Client: My target is the poly-beta-hydroxybutyrate-responsive repressor from the Terrabacteria group.

Its sequence is: MAEKDDKDKKAREEELREKAGKANARPKNWMVPFLLLCLREWNSYGYELMERMTAFGFGAMNPGTLYRVLRQMERDGMVSSRWETSGDGPARRVYSITDVGEAYLRFWADSLEQYRRMTDTFFRLYTGRSPEREEE

My starting design is a 67-residue minibinder: SLLRVFEDYEEENDVNFAKLDAVLKDPNSSSAEKARRLEDILDAQKASSAKVDAALAAGVGLFDDDQ

Where does it sit?

Consultant: Its two helices lie along a target helix that includes Asp99 through Leu125, with further contacts near target Arg26 and Asp76. The site mixes aromatic, aliphatic and charged side chains. All structures and binding outcomes here are a model's predictions, not assay measurements.

Client: I'll call the running best design the parent. The first round mutates the binder with K25R+D53Y. What happens?

Consultant: Binder Lys25 grazes target Asp76, while binder Asp53 hydrogen-bonds to target Gln114 and forms a salt bridge with Arg117. The pair ranks lower. No reliable pose emerges, so blaming the lost negative charge is only a guess.

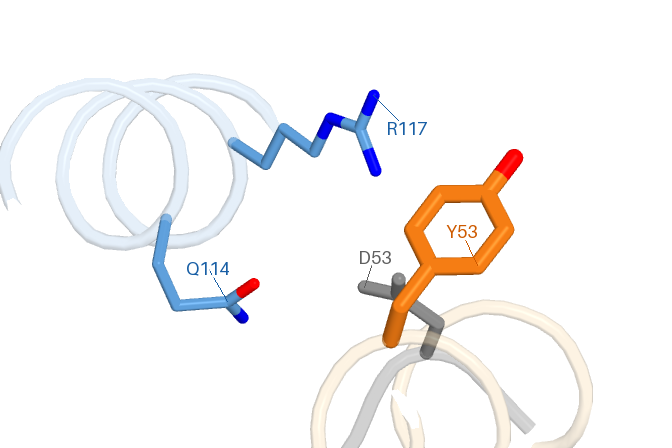
D53Y, with the old side chain in gray, the new one in orange, and target Gln114 and Arg117 in blue. Dashes in these pictures mark polar contacts in a single prediction; the discussion ignores those that don't recur across predictions.

Client: What about V52E+L56Y?

Consultant: Both sit in binder helix 2, Val52 against target Gln114 and Met118, and Leu56 against target Met118 and Thr121. This comes out behind. The tyrosine hydrogen-bonds to Thr121, but the glutamate finds no lasting partner, and hydrogen bonds elsewhere disappear. Charge or extra bulk may suit this methionine patch poorly.

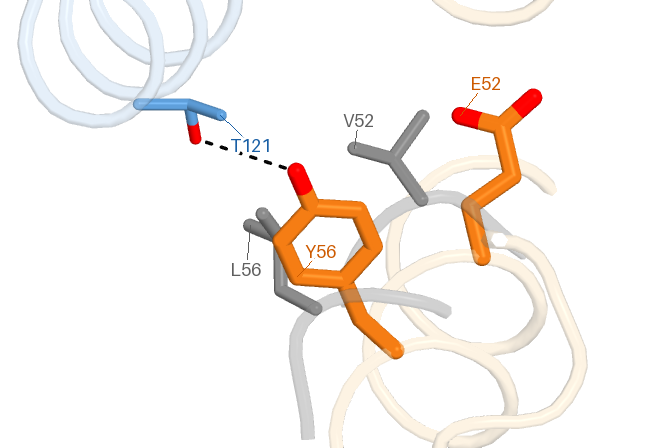
V52E+L56Y near target Thr121, with the old binder overlaid on the new pose.

Client: And N13L?

Consultant: Asn13, in binder helix 1, hydrogen-bonds to target Arg26 and Ser111. The mutation ranks higher and gives us a new parent. Leucine rests against both of those and target Phe107, while binder Phe6 and Phe17 gain contacts. Nonpolar packing beside the aromatic ring seems worth more than hydrogen bonds that water could also supply.

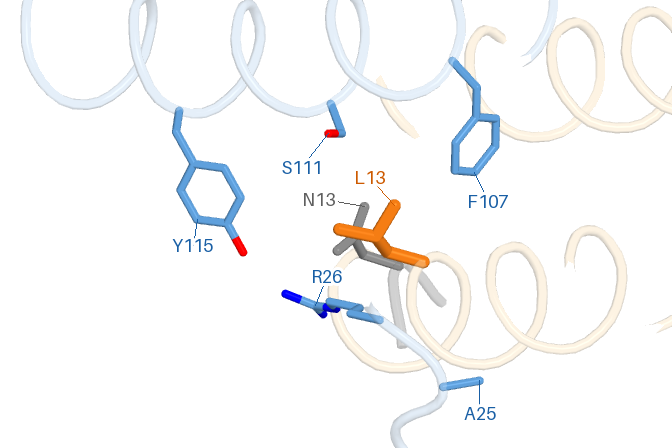
N13L among target Arg26, Phe107, Ser111 and Tyr115.

Client: How does F6V+D53H fare?

Consultant: Binder Phe6 lies against target Tyr115 and Met118, and binder Asp53 still holds target Gln114 and Arg117. The design ranks far lower. Valine reaches only Met118, and histidine hydrogen-bonds to Arg117 without the salt bridge or the Gln114 bond. Either the smaller side chain or the lost charge could be responsible.

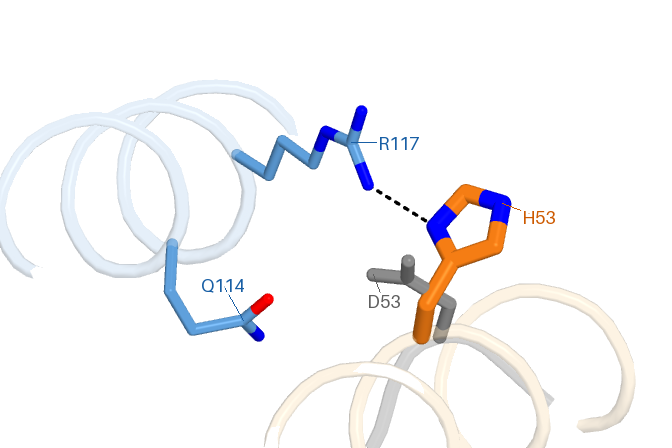
D53H beside target Gln114 and Arg117.

Client: What comes of S31M+L38Y+D64Q?

Consultant: In binder helix 2, Ser31 brushes target Val100, Leu38 nestles against target Ala103 and Tyr104, and Asp64 has no stable contact. The prediction puts this far behind. Methionine and glutamine hold nothing steadily, tyrosine keeps Ala103 but not Tyr104, and contacts shift along both binder helices. The larger ring may displace the binder, though it isn't tested alone.

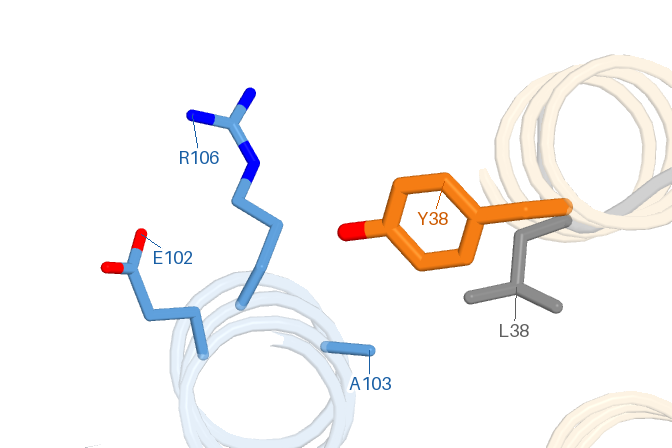
L38Y near target Glu102, Ala103 and Arg106, with the old binder overlaid on the new pose.

Client: And S49A?

Consultant: Binder Ser49 only skims target Asp110, Gln114 and Arg117 in this parent. Alanine ranks lower. It still skims the latter two, so the contacts explain little, though the hydroxyl may suit these polar surroundings.

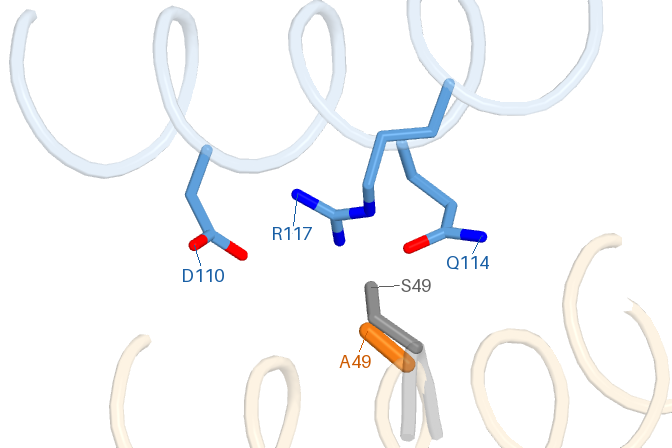
S49A near target Asp110, Gln114 and Arg117.

Client: What does K25I do?

Consultant: Binder Lys25 sits just within reach of target Asp76. The mutation comes out behind. Isoleucine makes similarly faint contact, but cannot offer an acid the attraction of a positive charge, which may be the cost.

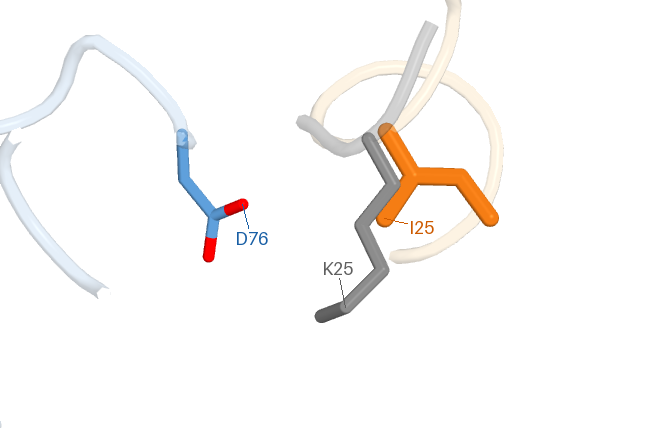
K25I beside target Asp76.

Client: How about F17H+L20I+F63Y?

Consultant: Binder Phe17 fits among target Arg26, Pro27, Phe107 and Trp108. Binder Leu20 meets target Phe107, and binder Phe63 meets target Leu125. Together the mutations rank lower. Isoleucine adds target Tyr104 and tyrosine keeps Leu125, but histidine retains only Phe107. I suspect the smaller, more polar ring fills that pocket poorly.

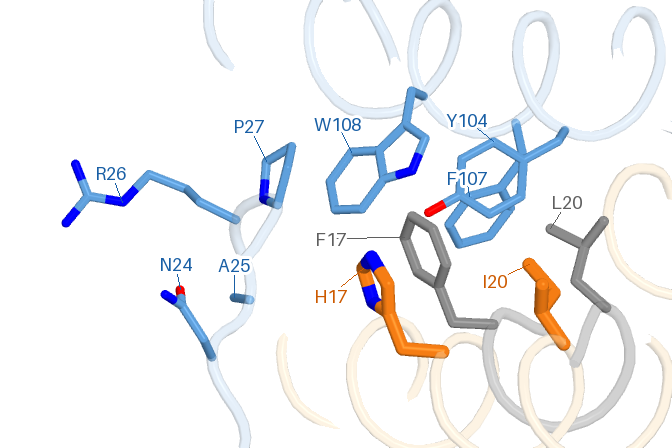
F17H+L20I with target Arg26, Pro27, Tyr104, Phe107 and Trp108.

Client: Where does A35V+Q45H land?

Consultant: Binder Ala35 touches target Asp99 and Val100, and binder Gln45 touches target Phe107. This round comes out ahead, and both mutations join the parent. Valine keeps the same neighbors, while histidine spans target Phe107, Asp110 and Ser111. The ring's broader contact is a plausible reason, but valine's added bulk could contribute too.

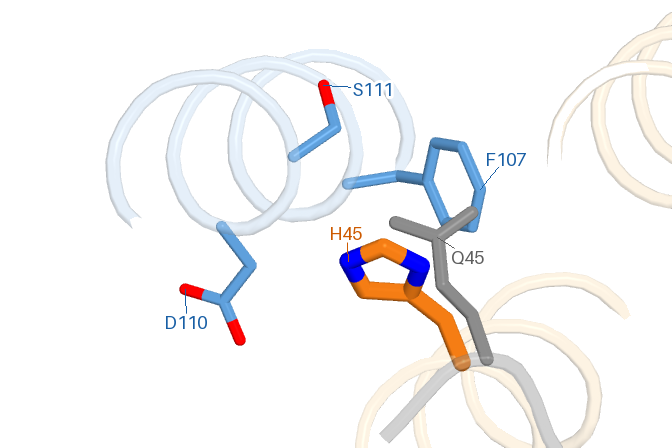
Q45H against target Phe107, Asp110 and Ser111.

Client: And N16H+E39D+S49A?

Consultant: Binder Asn16 leans on target Phe107, binder Glu39 pairs with target Arg106, and binder Ser49 now hydrogen-bonds to target Gln114. The combination ranks higher and becomes the parent. Histidine stays on Phe107, aspartate preserves the salt bridge, and alanine rests on Gln114. Target Asp110 also gains a hydrogen bond from binder His45 and contact with binder Lys46, so helix 2 may seat better. Since S49A alone falls behind in an earlier parent, either its companions outweigh it or its effect depends on context.

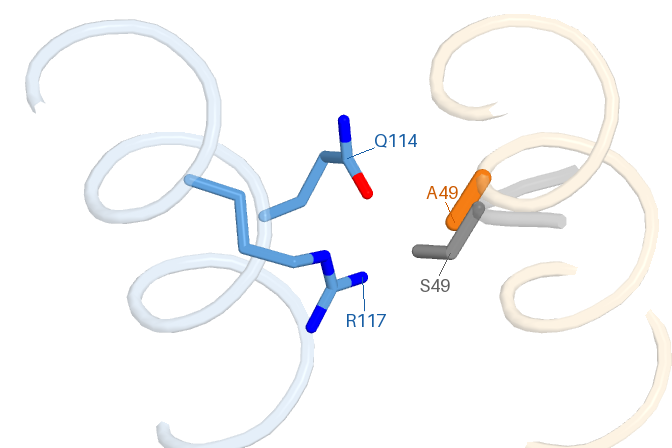
S49A beside target Gln114 and Arg117.

Client: What about F6Y+A18D?

Consultant: Binder Phe6 contacts target Met118, while binder Ala18 has no regular partner. The result is behind the parent. Tyrosine keeps Met118 and aspartate engages nothing, but binder Tyr9 and Leu13 lose target Tyr115, and binder Asp53 loses its hydrogen bond. Added polarity may unsettle helix 1.

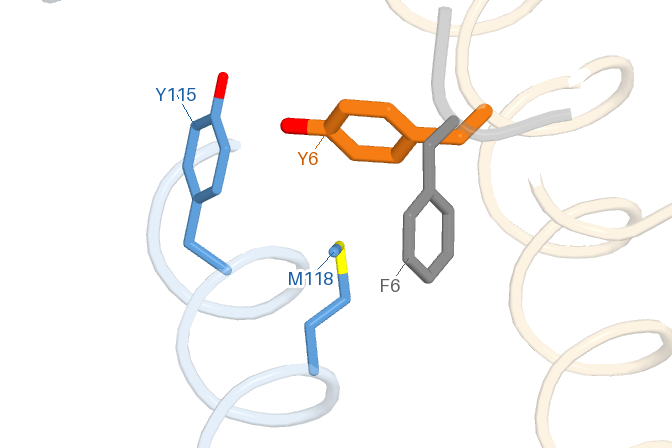
F6Y near target Tyr115 and Met118.

Client: How does V52I compare?

Consultant: Binder Val52 sits against target Gln114 and Met118. Isoleucine ranks lower. It keeps only Gln114, and binder His45 loses target Asp110, although binder Tyr9 gains contacts. Even one extra carbon appears to alter how the helices settle.

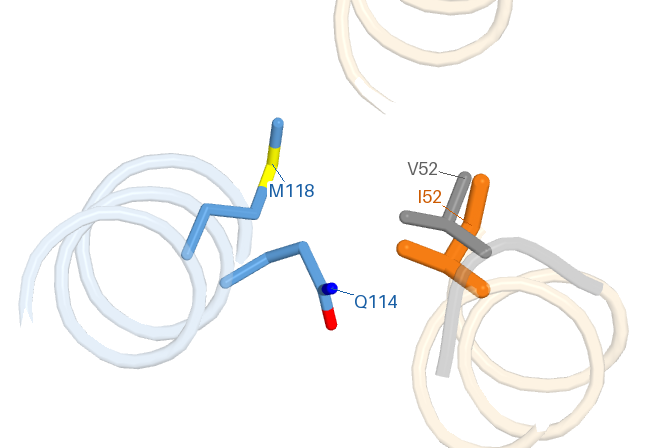
V52I with target Gln114 and Met118.

Client: What happens with E10Q+D14Q+S31Y?

Consultant: Binder Glu10 hydrogen-bonds to target Tyr115, binder Asp14 forms a salt bridge with target Arg26, and binder Ser31 grazes target Val100. These come out behind in the prediction. Gln10 keeps the hydrogen bond and Tyr31 covers target Gly77, Thr98 and Val100, but Gln14 loses the bridge. Removing two acids near an arginine-rich site may hurt, or the tyrosine may fit awkwardly.

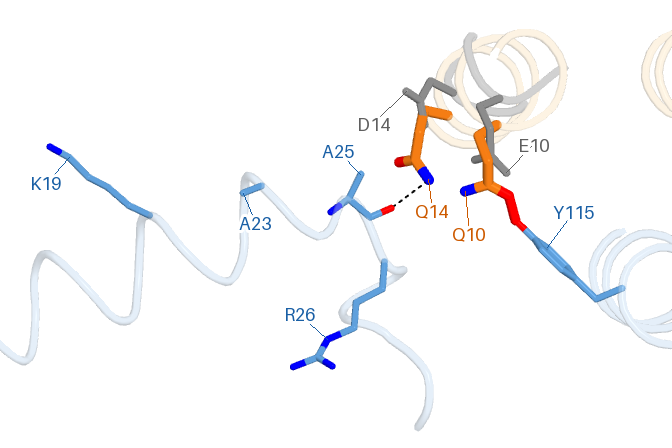
E10Q+D14Q near target Ala25, Arg26 and Tyr115.

Client: And D14L by itself?

Consultant: That replaces the binder aspartate paired with target Arg26. It ranks about level, so the parent stays. Leucine merely brushes target Ala20 and Ala25, which suggests that the bridge is dispensable and its loss alone doesn't explain the previous round.

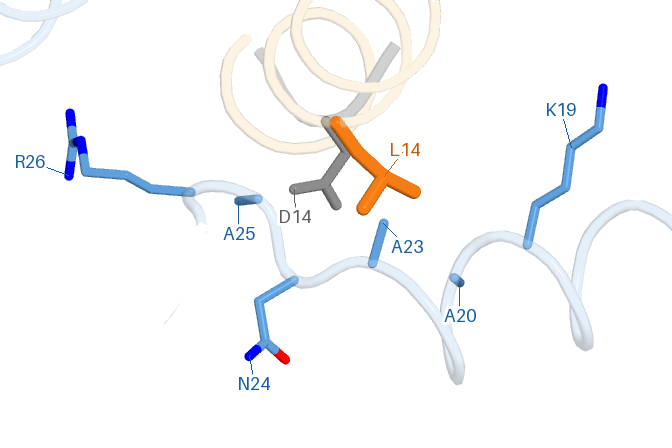
D14L near target Ala20, Ala25 and Arg26.

Client: What does H45T+K46N give?

Consultant: Binder His45 touches target Phe107 and Ser111 and hydrogen-bonds to target Asp110, which also forms a salt bridge with binder Lys46. This pair comes out far behind. Threonine retains only Phe107, asparagine hardly reaches Asp110, and binder Leu13 slips off Phe107. Releasing Asp110 from both partners is a likely cause.

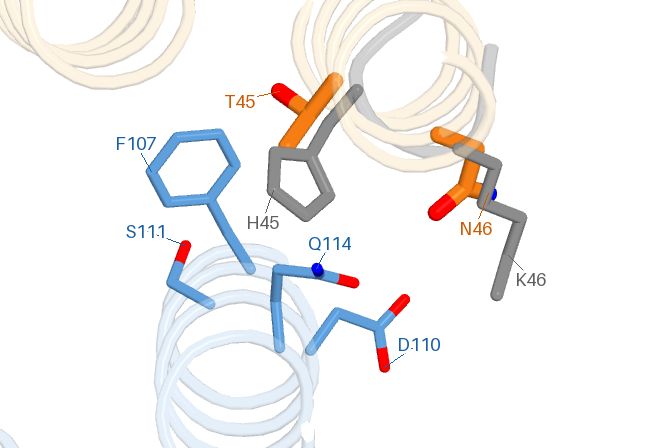
H45T+K46N with target Phe107, Asp110, Ser111 and Gln114.

Client: How about E10A+D53E+F63V?

Consultant: Binder Glu10 bonds to target Tyr115, binder Asp53 holds target Gln114 and Arg117, and binder Phe63 covers target Leu125. The variant ranks far lower. Alanine and valine lose steady contact, probably for lack of reach. Glutamate keeps the Arg117 bridge but not the Gln114 bond, and the polar links to target Asp110 break too. Any of these losses could matter.

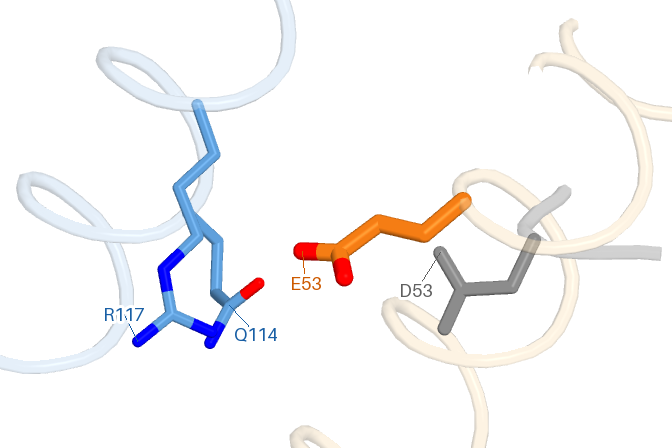
D53E beside target Gln114 and Arg117.

Client: And D14N+A18L+F63L?

Consultant: Binder Asp14 pairs with target Arg26, binder Ala18 is unengaged, and binder Phe63 meets target Leu125. The prediction is roughly a tie, leaving the parent in place. Asparagine hydrogen-bonds to the backbone of target Ala25, Leu18 stays free, and Leu63 keeps Leu125. A sizable nonpolar side chain may be enough there.

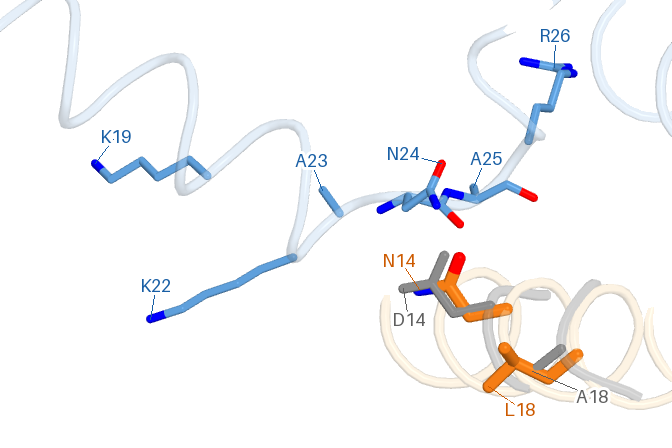
D14N+A18L near target Lys22, Ala25 and Arg26.

Client: What about L13N+H45Q?

Consultant: These restore two starting residues. Binder Leu13 currently touches target Phe107 and Tyr115, and binder His45 spans target Phe107, Asp110 and Ser111. The reversal ranks far lower. Asparagine makes only glancing contacts and glutamine lets go of Asp110. That fits the earlier gain from leucine, though histidine's share remains unseparated.

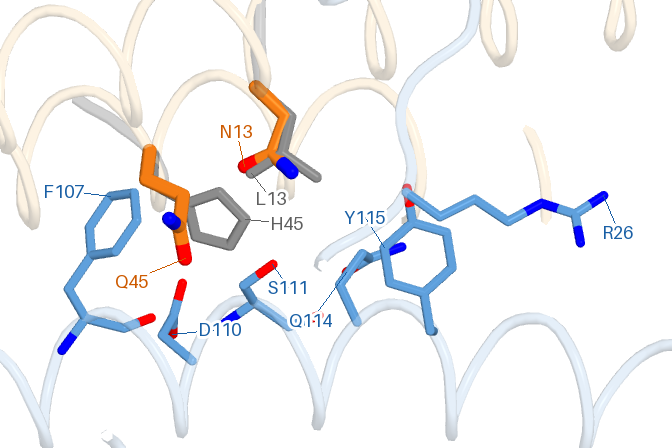
L13N+H45Q among target Phe107, Asp110, Ser111 and Tyr115.

Client: Which design is best overall?

Consultant: The parent carrying N13L+N16H+A35V+E39D+Q45H+S49A. It ranks far higher than the start, and its interface is predicted with confidence.

Its sequence is: SLLRVFEDYEEELDVHFAKLDAVLKDPNSSSAEKVRRLDDILDAHKASAAKVDAALAAGVGLFDDDQ

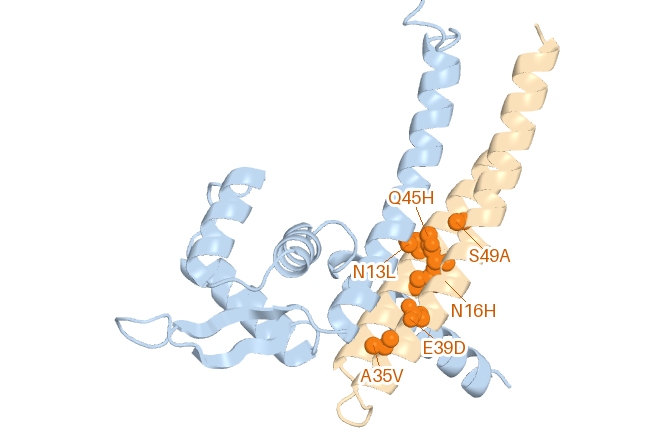
The final complex, with the target in pale blue, the binder in pale orange and side chains changed from the start as orange spheres.

Client: So what does this target want from a binder?

Consultant: The predictions favor a nonpolar core around target Tyr104, Phe107 and Trp108, built from binder Leu13, Phe17, Leu20, Leu24, Leu38, Ile41 and Leu42. Leucine at 13 has the clearest support, because it helps on its own. A second patch places binder Phe6, Val52 and Leu56 on target Met118, while phenylalanine or leucine at binder position 63 covers target Leu125.

Beside the core, they favor matched polar partners: binder His45 and Lys46 for target Asp110, an acid at binder position 39 for target Arg106, and binder Asp53 for target Gln114 and Arg117. Lysine is preferred over isoleucine at binder position 25, near target Asp76. Binder position 14 looks tolerant, and the evidence at 49 is mixed.

They argue against enlarging binder residues 38 or 52, making 6 or 17 smaller or more polar, shortening 45 and 46, or replacing Asp53, even with glutamate. Apart from V52I, those warnings come from combined mutations, so each is tentative for any single position.